The binder covered a surface of a Streptomycetaceae nucleic acid-binding protein formed by a helix with exposed hydrophobic side chains, the loops at either end, and parts of neighbouring helices. Acidic residues lay around this patch.

Target sequence: MTTDTEATVPQGQTLVWDTSPLLHAARADKVDILADIAAQWRGVPRRHVTTAAVLDEIEHHRLPVAGLDWLEVVHVDGLDELTALVEWMARVSGQKSNQGEATVLAWAEVHGAVAVVDDLDARRAARKAGLEVWGALRVVAESVKDGRTTEYAATVFVDALIDTGARYPCPRGGFVAWAKQNSLL

The starting design was a minibinder of 64 residues, with two helices joined by a loop: SEEKEEEVEELIKKMKKVIKEISKNGDDEEDIENMKKFFQRVLKRFIKRMEKKEKEEKKKKKKK

Nothing here was measured: the structures were predicted, and every judgement about binding was drawn from them. Each mutant was made from, and compared with, the best design so far, called the reference.

## Mutant 1: V8P

Val8, in the binder's first helix, had no steady contact with the target. V8P made the design far less likely to bind, by the model, and no reliable bound arrangement emerged. Proline lacks the backbone NH that a helix needs for hydrogen bonding, so it probably disturbed the fold.

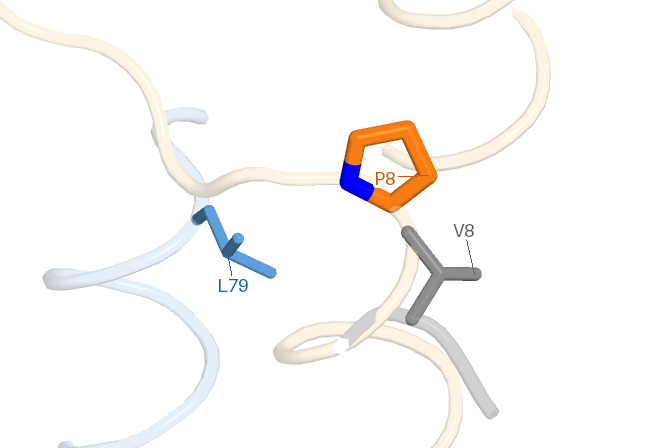
V8P is overlaid on the reference pose near target Leu79, with the old side chain gray, the new one orange and target residues blue. The close-ups each come from a single predicted structure, whose polar contacts are dashed; only those that persist from model to model count as bonds in the text.

## Mutant 2: R49K

Arg49, in the binder's second helix, lay against the target's Asp77, forming a salt bridge and a hydrogen bond to its backbone. R49K was expected to enhance affinity, and this mutant became the reference. Lysine kept the packing and salt bridge without the hydrogen bond. Charge therefore seemed sufficient, although the contacts did not explain the gain.

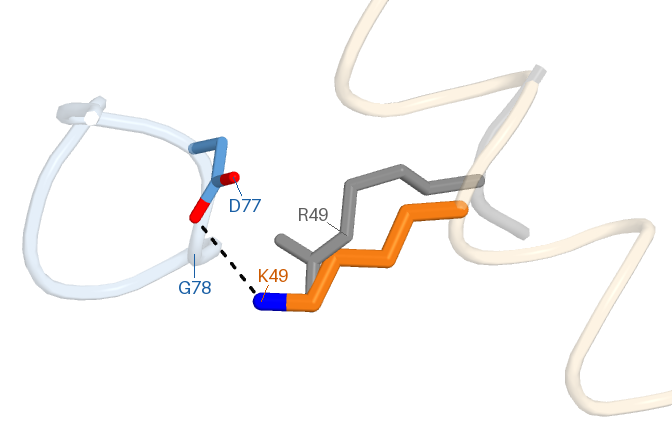
R49K is shown beside target Asp77 and Gly78.

## Mutant 3: L11S/F38Y/F46Q

Three hydrophobic binder residues changed together. Leu11 had touched target Leu82; Phe38, target Leu85, Met89, Gln99 and Thr103; and Phe46, target Gly78, Leu79 and Leu82. Binding became much less likely, by the model, which could not place the mutant with confidence. More polar side chains presumably suited the hydrophobic patch poorly, but no single change could be blamed.

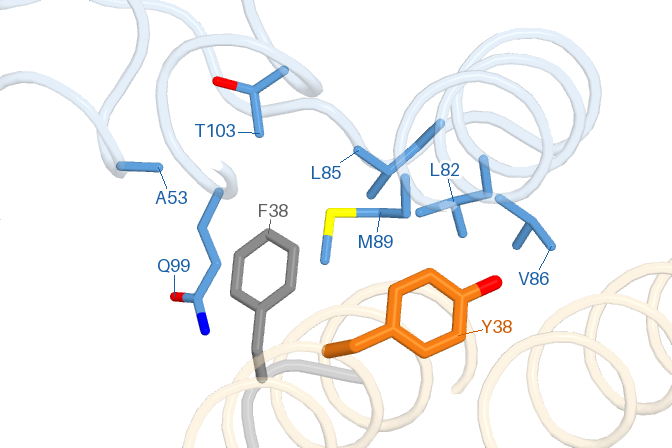
F38Y is overlaid on the reference pose among target residues including Leu85, Met89, Gln99 and Thr103.

## Mutant 4: D27Y/V42G

Asp27, in the binder's loop, had no lasting target contact, while Val42 rested on target Leu82 and Leu85. The mutant was more likely to bind, by the model, and both changes were carried forward.

Tyr27 reached target Ser93 and Gly94, whereas Gly42 only grazed the surface. Elsewhere, binder Leu11 gained target Thr83, Met15 gained target Met89, and Asp31 hydrogen-bonded to target Gln99. Binder Asn34 lost its hydrogen bond to that glutamine, and Phe38 left target Leu85 and Met89. The new ring may have extended the interface while glycine let the helices resettle, but their effects were not separated.

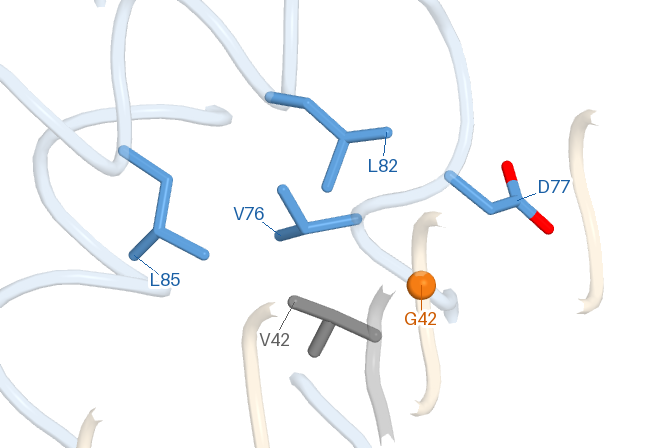
V42G is shown with target Val76, Asp77, Leu82 and Leu85.

## Mutant 5: K4P/D31E/F46M

In the reference, Lys4 brushed target Leu79, Asp31 bonded to target Gln99, and Phe46 covered target Asp77, Gly78 and Leu79. Expected affinity hardly moved, so the reference stayed. Pro4 made no steady contact, Glu31 hydrogen-bonded to target Asn98 and the Gly94 backbone, and Met46 added target Leu82. Lost packing, of binder Leu11 on target Val86 and binder Leu43 on target Leu82, may have offset any gain. Proline was probably tolerated because it lay near the start of the helix.

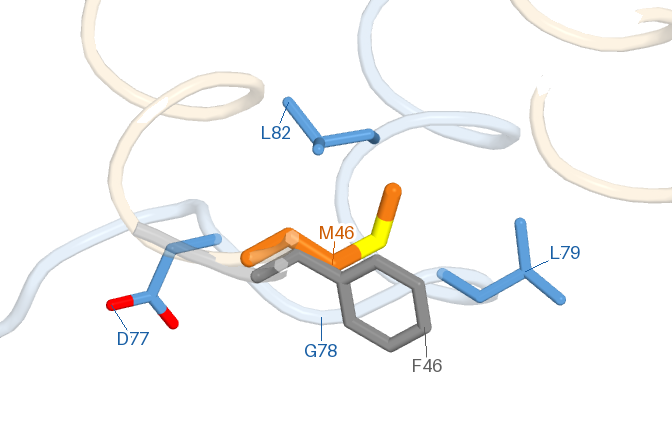
F46M is shown against target Asp77, Gly78, Leu79 and Leu82.

## Mutant 6: E7Q/M15R/V18K

Along the binder's first helix, Glu7 had touched target Leu79; Met15, target Val86 and Met89; and Val18, target Val86 and Ala90. These changes were expected to reduce affinity sharply. Gln7 and Lys18 kept the earlier packing, and Lys18 even formed a salt bridge with target Glu87, but Arg15 lost target Met89. The cost of burying charges against a hydrophobic surface plausibly outweighed the new contacts.

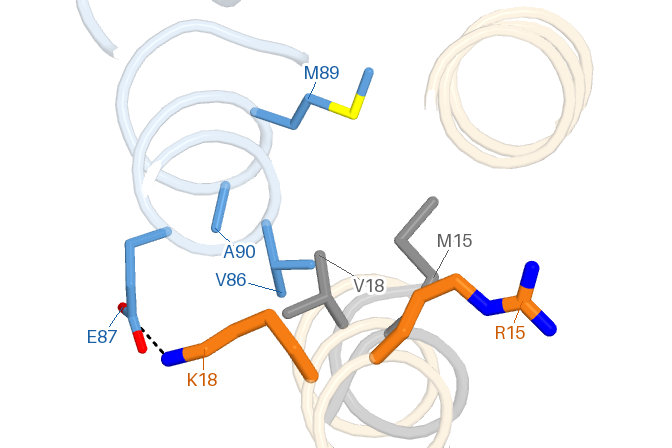
V18K and M15R are shown with target Val86, Glu87, Met89 and Ala90.

## Mutant 7: K14W

Lys14, also in the binder's first helix, formed a salt bridge with target Glu87. With K14W, the design was far less likely to bind, by the model, and had no dependable pose. Tryptophan could not supply the charge, and its bulk may also have fitted badly.

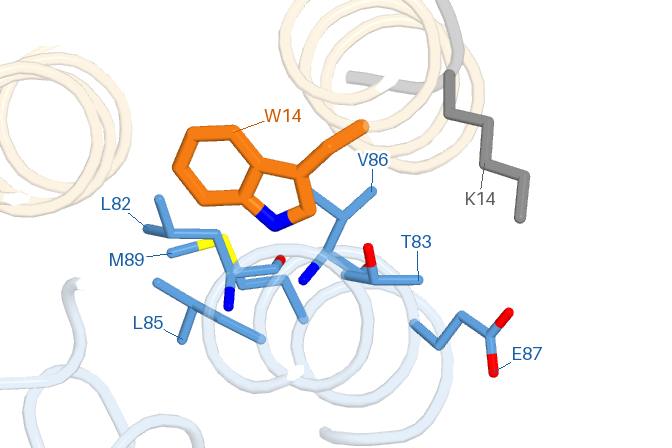
K14W is overlaid on the reference pose near target residues including Thr83, Val86 and Glu87.

## Mutant 8: K14R/V18L/F46L

Binder Lys14 had paired with target Glu87, Val18 had touched target Val86 and Ala90, and Phe46 had covered target Asp77 to Leu79. Together the changes were expected to enhance affinity, giving a new reference.

Arg14 preserved the salt bridge, Leu18 met target Met89 and Ala90, and Leu46 sat against target Gly78, Leu79 and Leu82. Binder Lys37 gained a salt bridge to target Asp56 and Lys49 a hydrogen bond to the target's Asp77 backbone, although Leu43 lost target Leu82. Each change kept the charged or hydrophobic character while altering shape, which probably improved the combined fit.

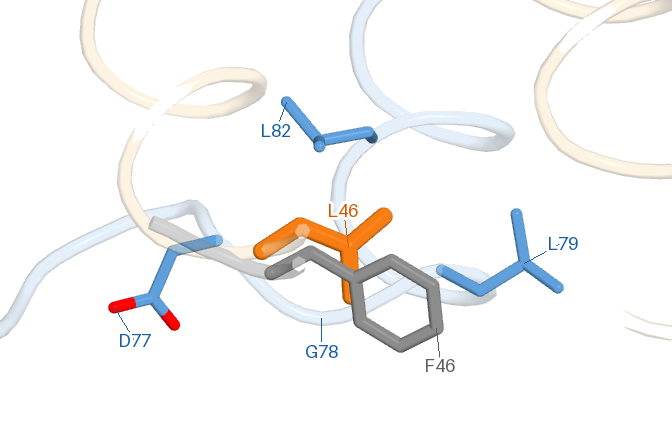
F46L is shown against target Asp77, Gly78, Leu79 and Leu82.

## Mutant 9: E21F/E29P/I47K

Binder Glu21, in the first helix, and Glu29 and Ile47, in the second, had no regular target partners. By the model, the mutant was about as likely to bind as the reference, and it was not kept. The new residues also stayed off the target, while the bridge from binder Lys37 to target Asp56 disappeared, suggesting that it was dispensable. Pro29 lay near the start of its helix, where proline is usually least disruptive.

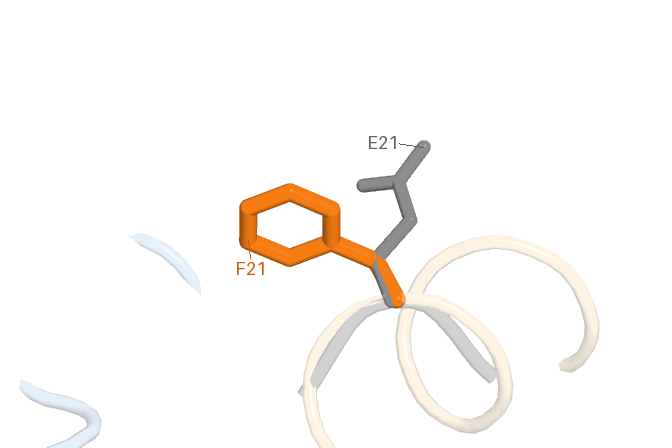
E21F is shown with no target residue near enough to draw.

## Mutant 10: E7M/I22Y

Toward opposite ends of the binder's first helix, Glu7 touched target Leu79 and Ile22 touched target Ser93. The pair left expected affinity about the same, and the reference stood. Both contacts survived, and Tyr22 added a hydrogen bond to the backbone of target Met89. That bond may merely have replaced one with water.

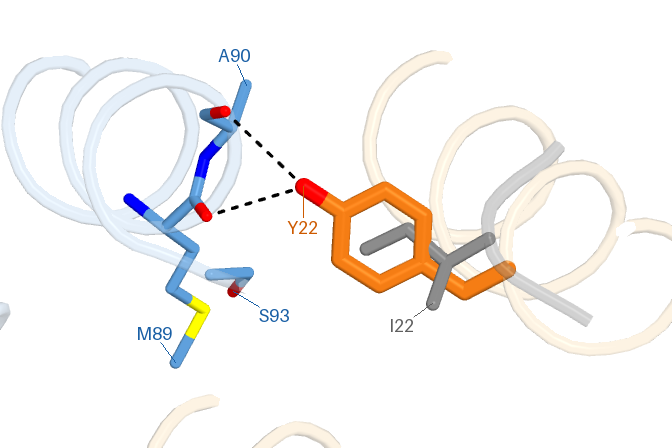
I22Y is shown with target Met89, Ala90 and Ser93.

## Mutant 11: E21F/M35L

Binder Glu21 had no steady partner, whereas Met35, in the second helix, lay against target Met89 and Gln99. The changes were expected to reduce affinity greatly, and no convincing complex was predicted. Because E21F had been tolerated in mutant 9, suspicion fell on M35L.

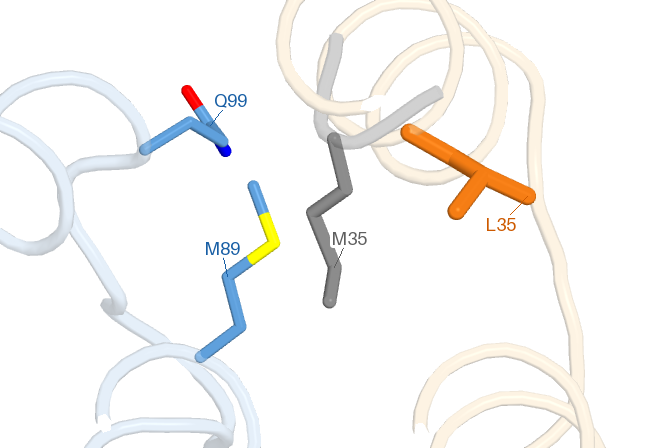
M35L is overlaid on the reference pose beside target Met89 and Gln99.

## Mutant 12: Y27H/F38H

Binder Tyr27 covered target Ser93 and Gly94, hydrogen-bonding to the latter's backbone, and Phe38 touched target Ala53, Asp56, Gln99 and Thr103. The model found binding about equally likely, so neither change was adopted. His27 packed against target Ser93 and bonded to its backbone. His38 retained target Ala53 and Thr103 and bonded to the Gln99 backbone. These smaller rings apparently made up for lost packing with polar contacts.

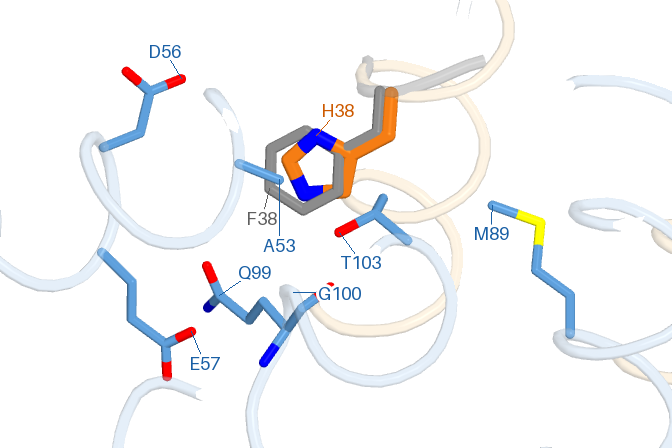
F38H is shown among target residues including Ala53, Asp56, Gln99 and Thr103.

## Mutant 13: N25L

Asn25, at the end of the binder's first helix, made no persistent target contact. N25L had little effect on expected affinity and was not retained. Leucine found no partner either, probably because this position lay outside the interface.

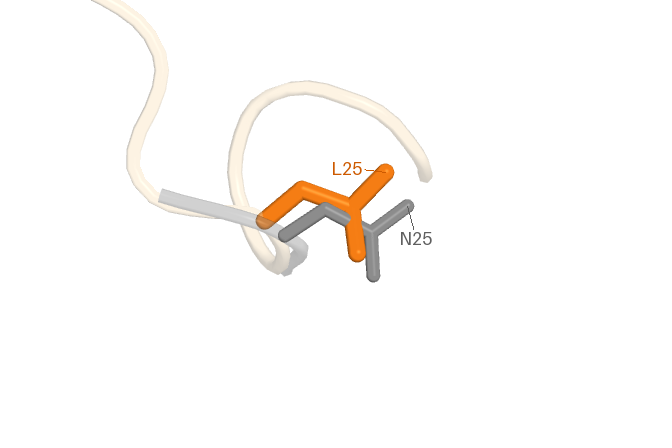
N25L is shown with no target residue within drawing range.

## Mutant 14: I22Y/I32V

Binder Ile22 rested on target Ser93, while Ile32, in the second helix, had no steady target contact. This mutant was less likely to bind, by the model. Tyr22 made the same contacts as in mutant 10, but binder Leu11 traded target Thr83 and Val86 for Leu79, and binder Met15 traded target Met89 for Leu82. Since I22Y had been tolerated before, I32V or the combination may have altered how the helices sat.

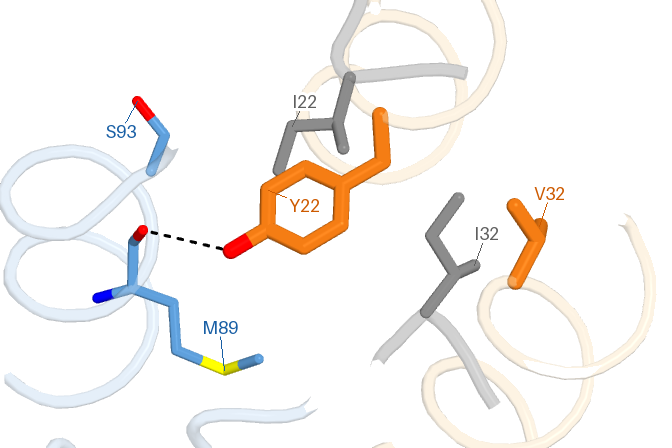
I22Y and I32V are shown with target Met89 and Ser93.

## Mutant 15: M35L

Binder Met35, which touched target Met89 and Gln99, was now changed alone. Binding was far less likely, by the model, and the pose was again uncertain. M35L was thus sufficient to account for mutant 11. Although similarly hydrophobic, branched leucine probably could not fit where the slender, flexible methionine did.

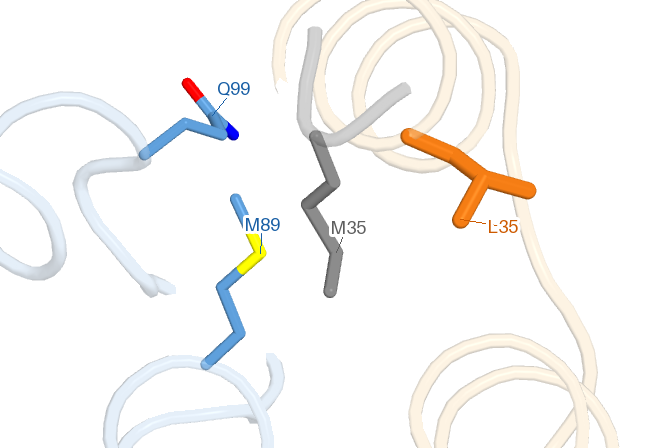
M35L alone is overlaid on the reference pose with target Met89 and Gln99.

## Mutant 16: E7M/D31E/K60R

Binder Glu7 touched target Leu79, Asp31 by now only skimmed target Gln95, Ser97 and Gln99, and Lys60, late in the second helix, had no steady partner. Expected affinity was essentially unchanged, and the reference remained. Met7 kept target Leu79, Glu31 brushed target Gln99 and Arg60 stayed free, consistent with minor roles for all three.

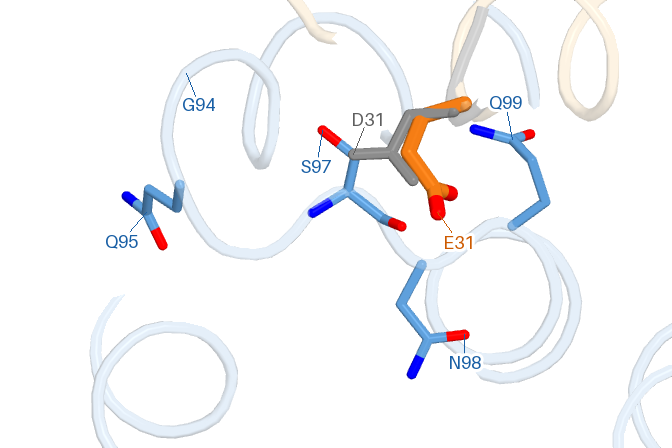
D31E is shown near target Gly94, Gln95, Ser97, Asn98 and Gln99.

## The resulting design

The best design was mutant 8, which carried K14R/V18L/D27Y/V42G/F46L/R49K relative to the start: SEEKEEEVEELIKRMKKLIKEISKNGYDEEDIENMKKFFQRGLKRLIKKMEKKEKEEKKKKKKK

By the model, it was far more likely to bind than the starting design, and its interface was predicted with confidence.

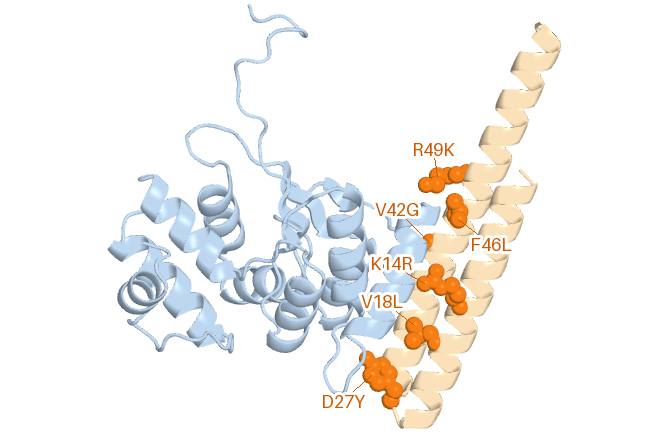
The final complex is shown with the target pale blue, the binder pale orange and side chains that differ from the start as orange spheres.

The predictions favored hydrophobic side chains at binder positions 11, 15, 18, 35, 39 and 46, covering the target helix from Leu79 to Ala90, with methionine clearly preferred to leucine at 35. Around this core they favored positive charges, notably Arg14 facing target Glu87 and Lys49 facing target Asp77. Binder Lys37 and Arg41 also paired with target Asp56, and Arg45 with target Asp77. Rings suited binder position 27 (tyrosine or histidine), near target Ser93, and position 38 (phenylalanine or histidine), near target Gln99.

The predictions argued against proline well inside the first helix, tryptophan at 14 and leucine at 35. On the evidence of combined changes, they also disfavored polar or charged side chains at binder positions 11, 15, 18 and 46, where the target presented its hydrophobic face.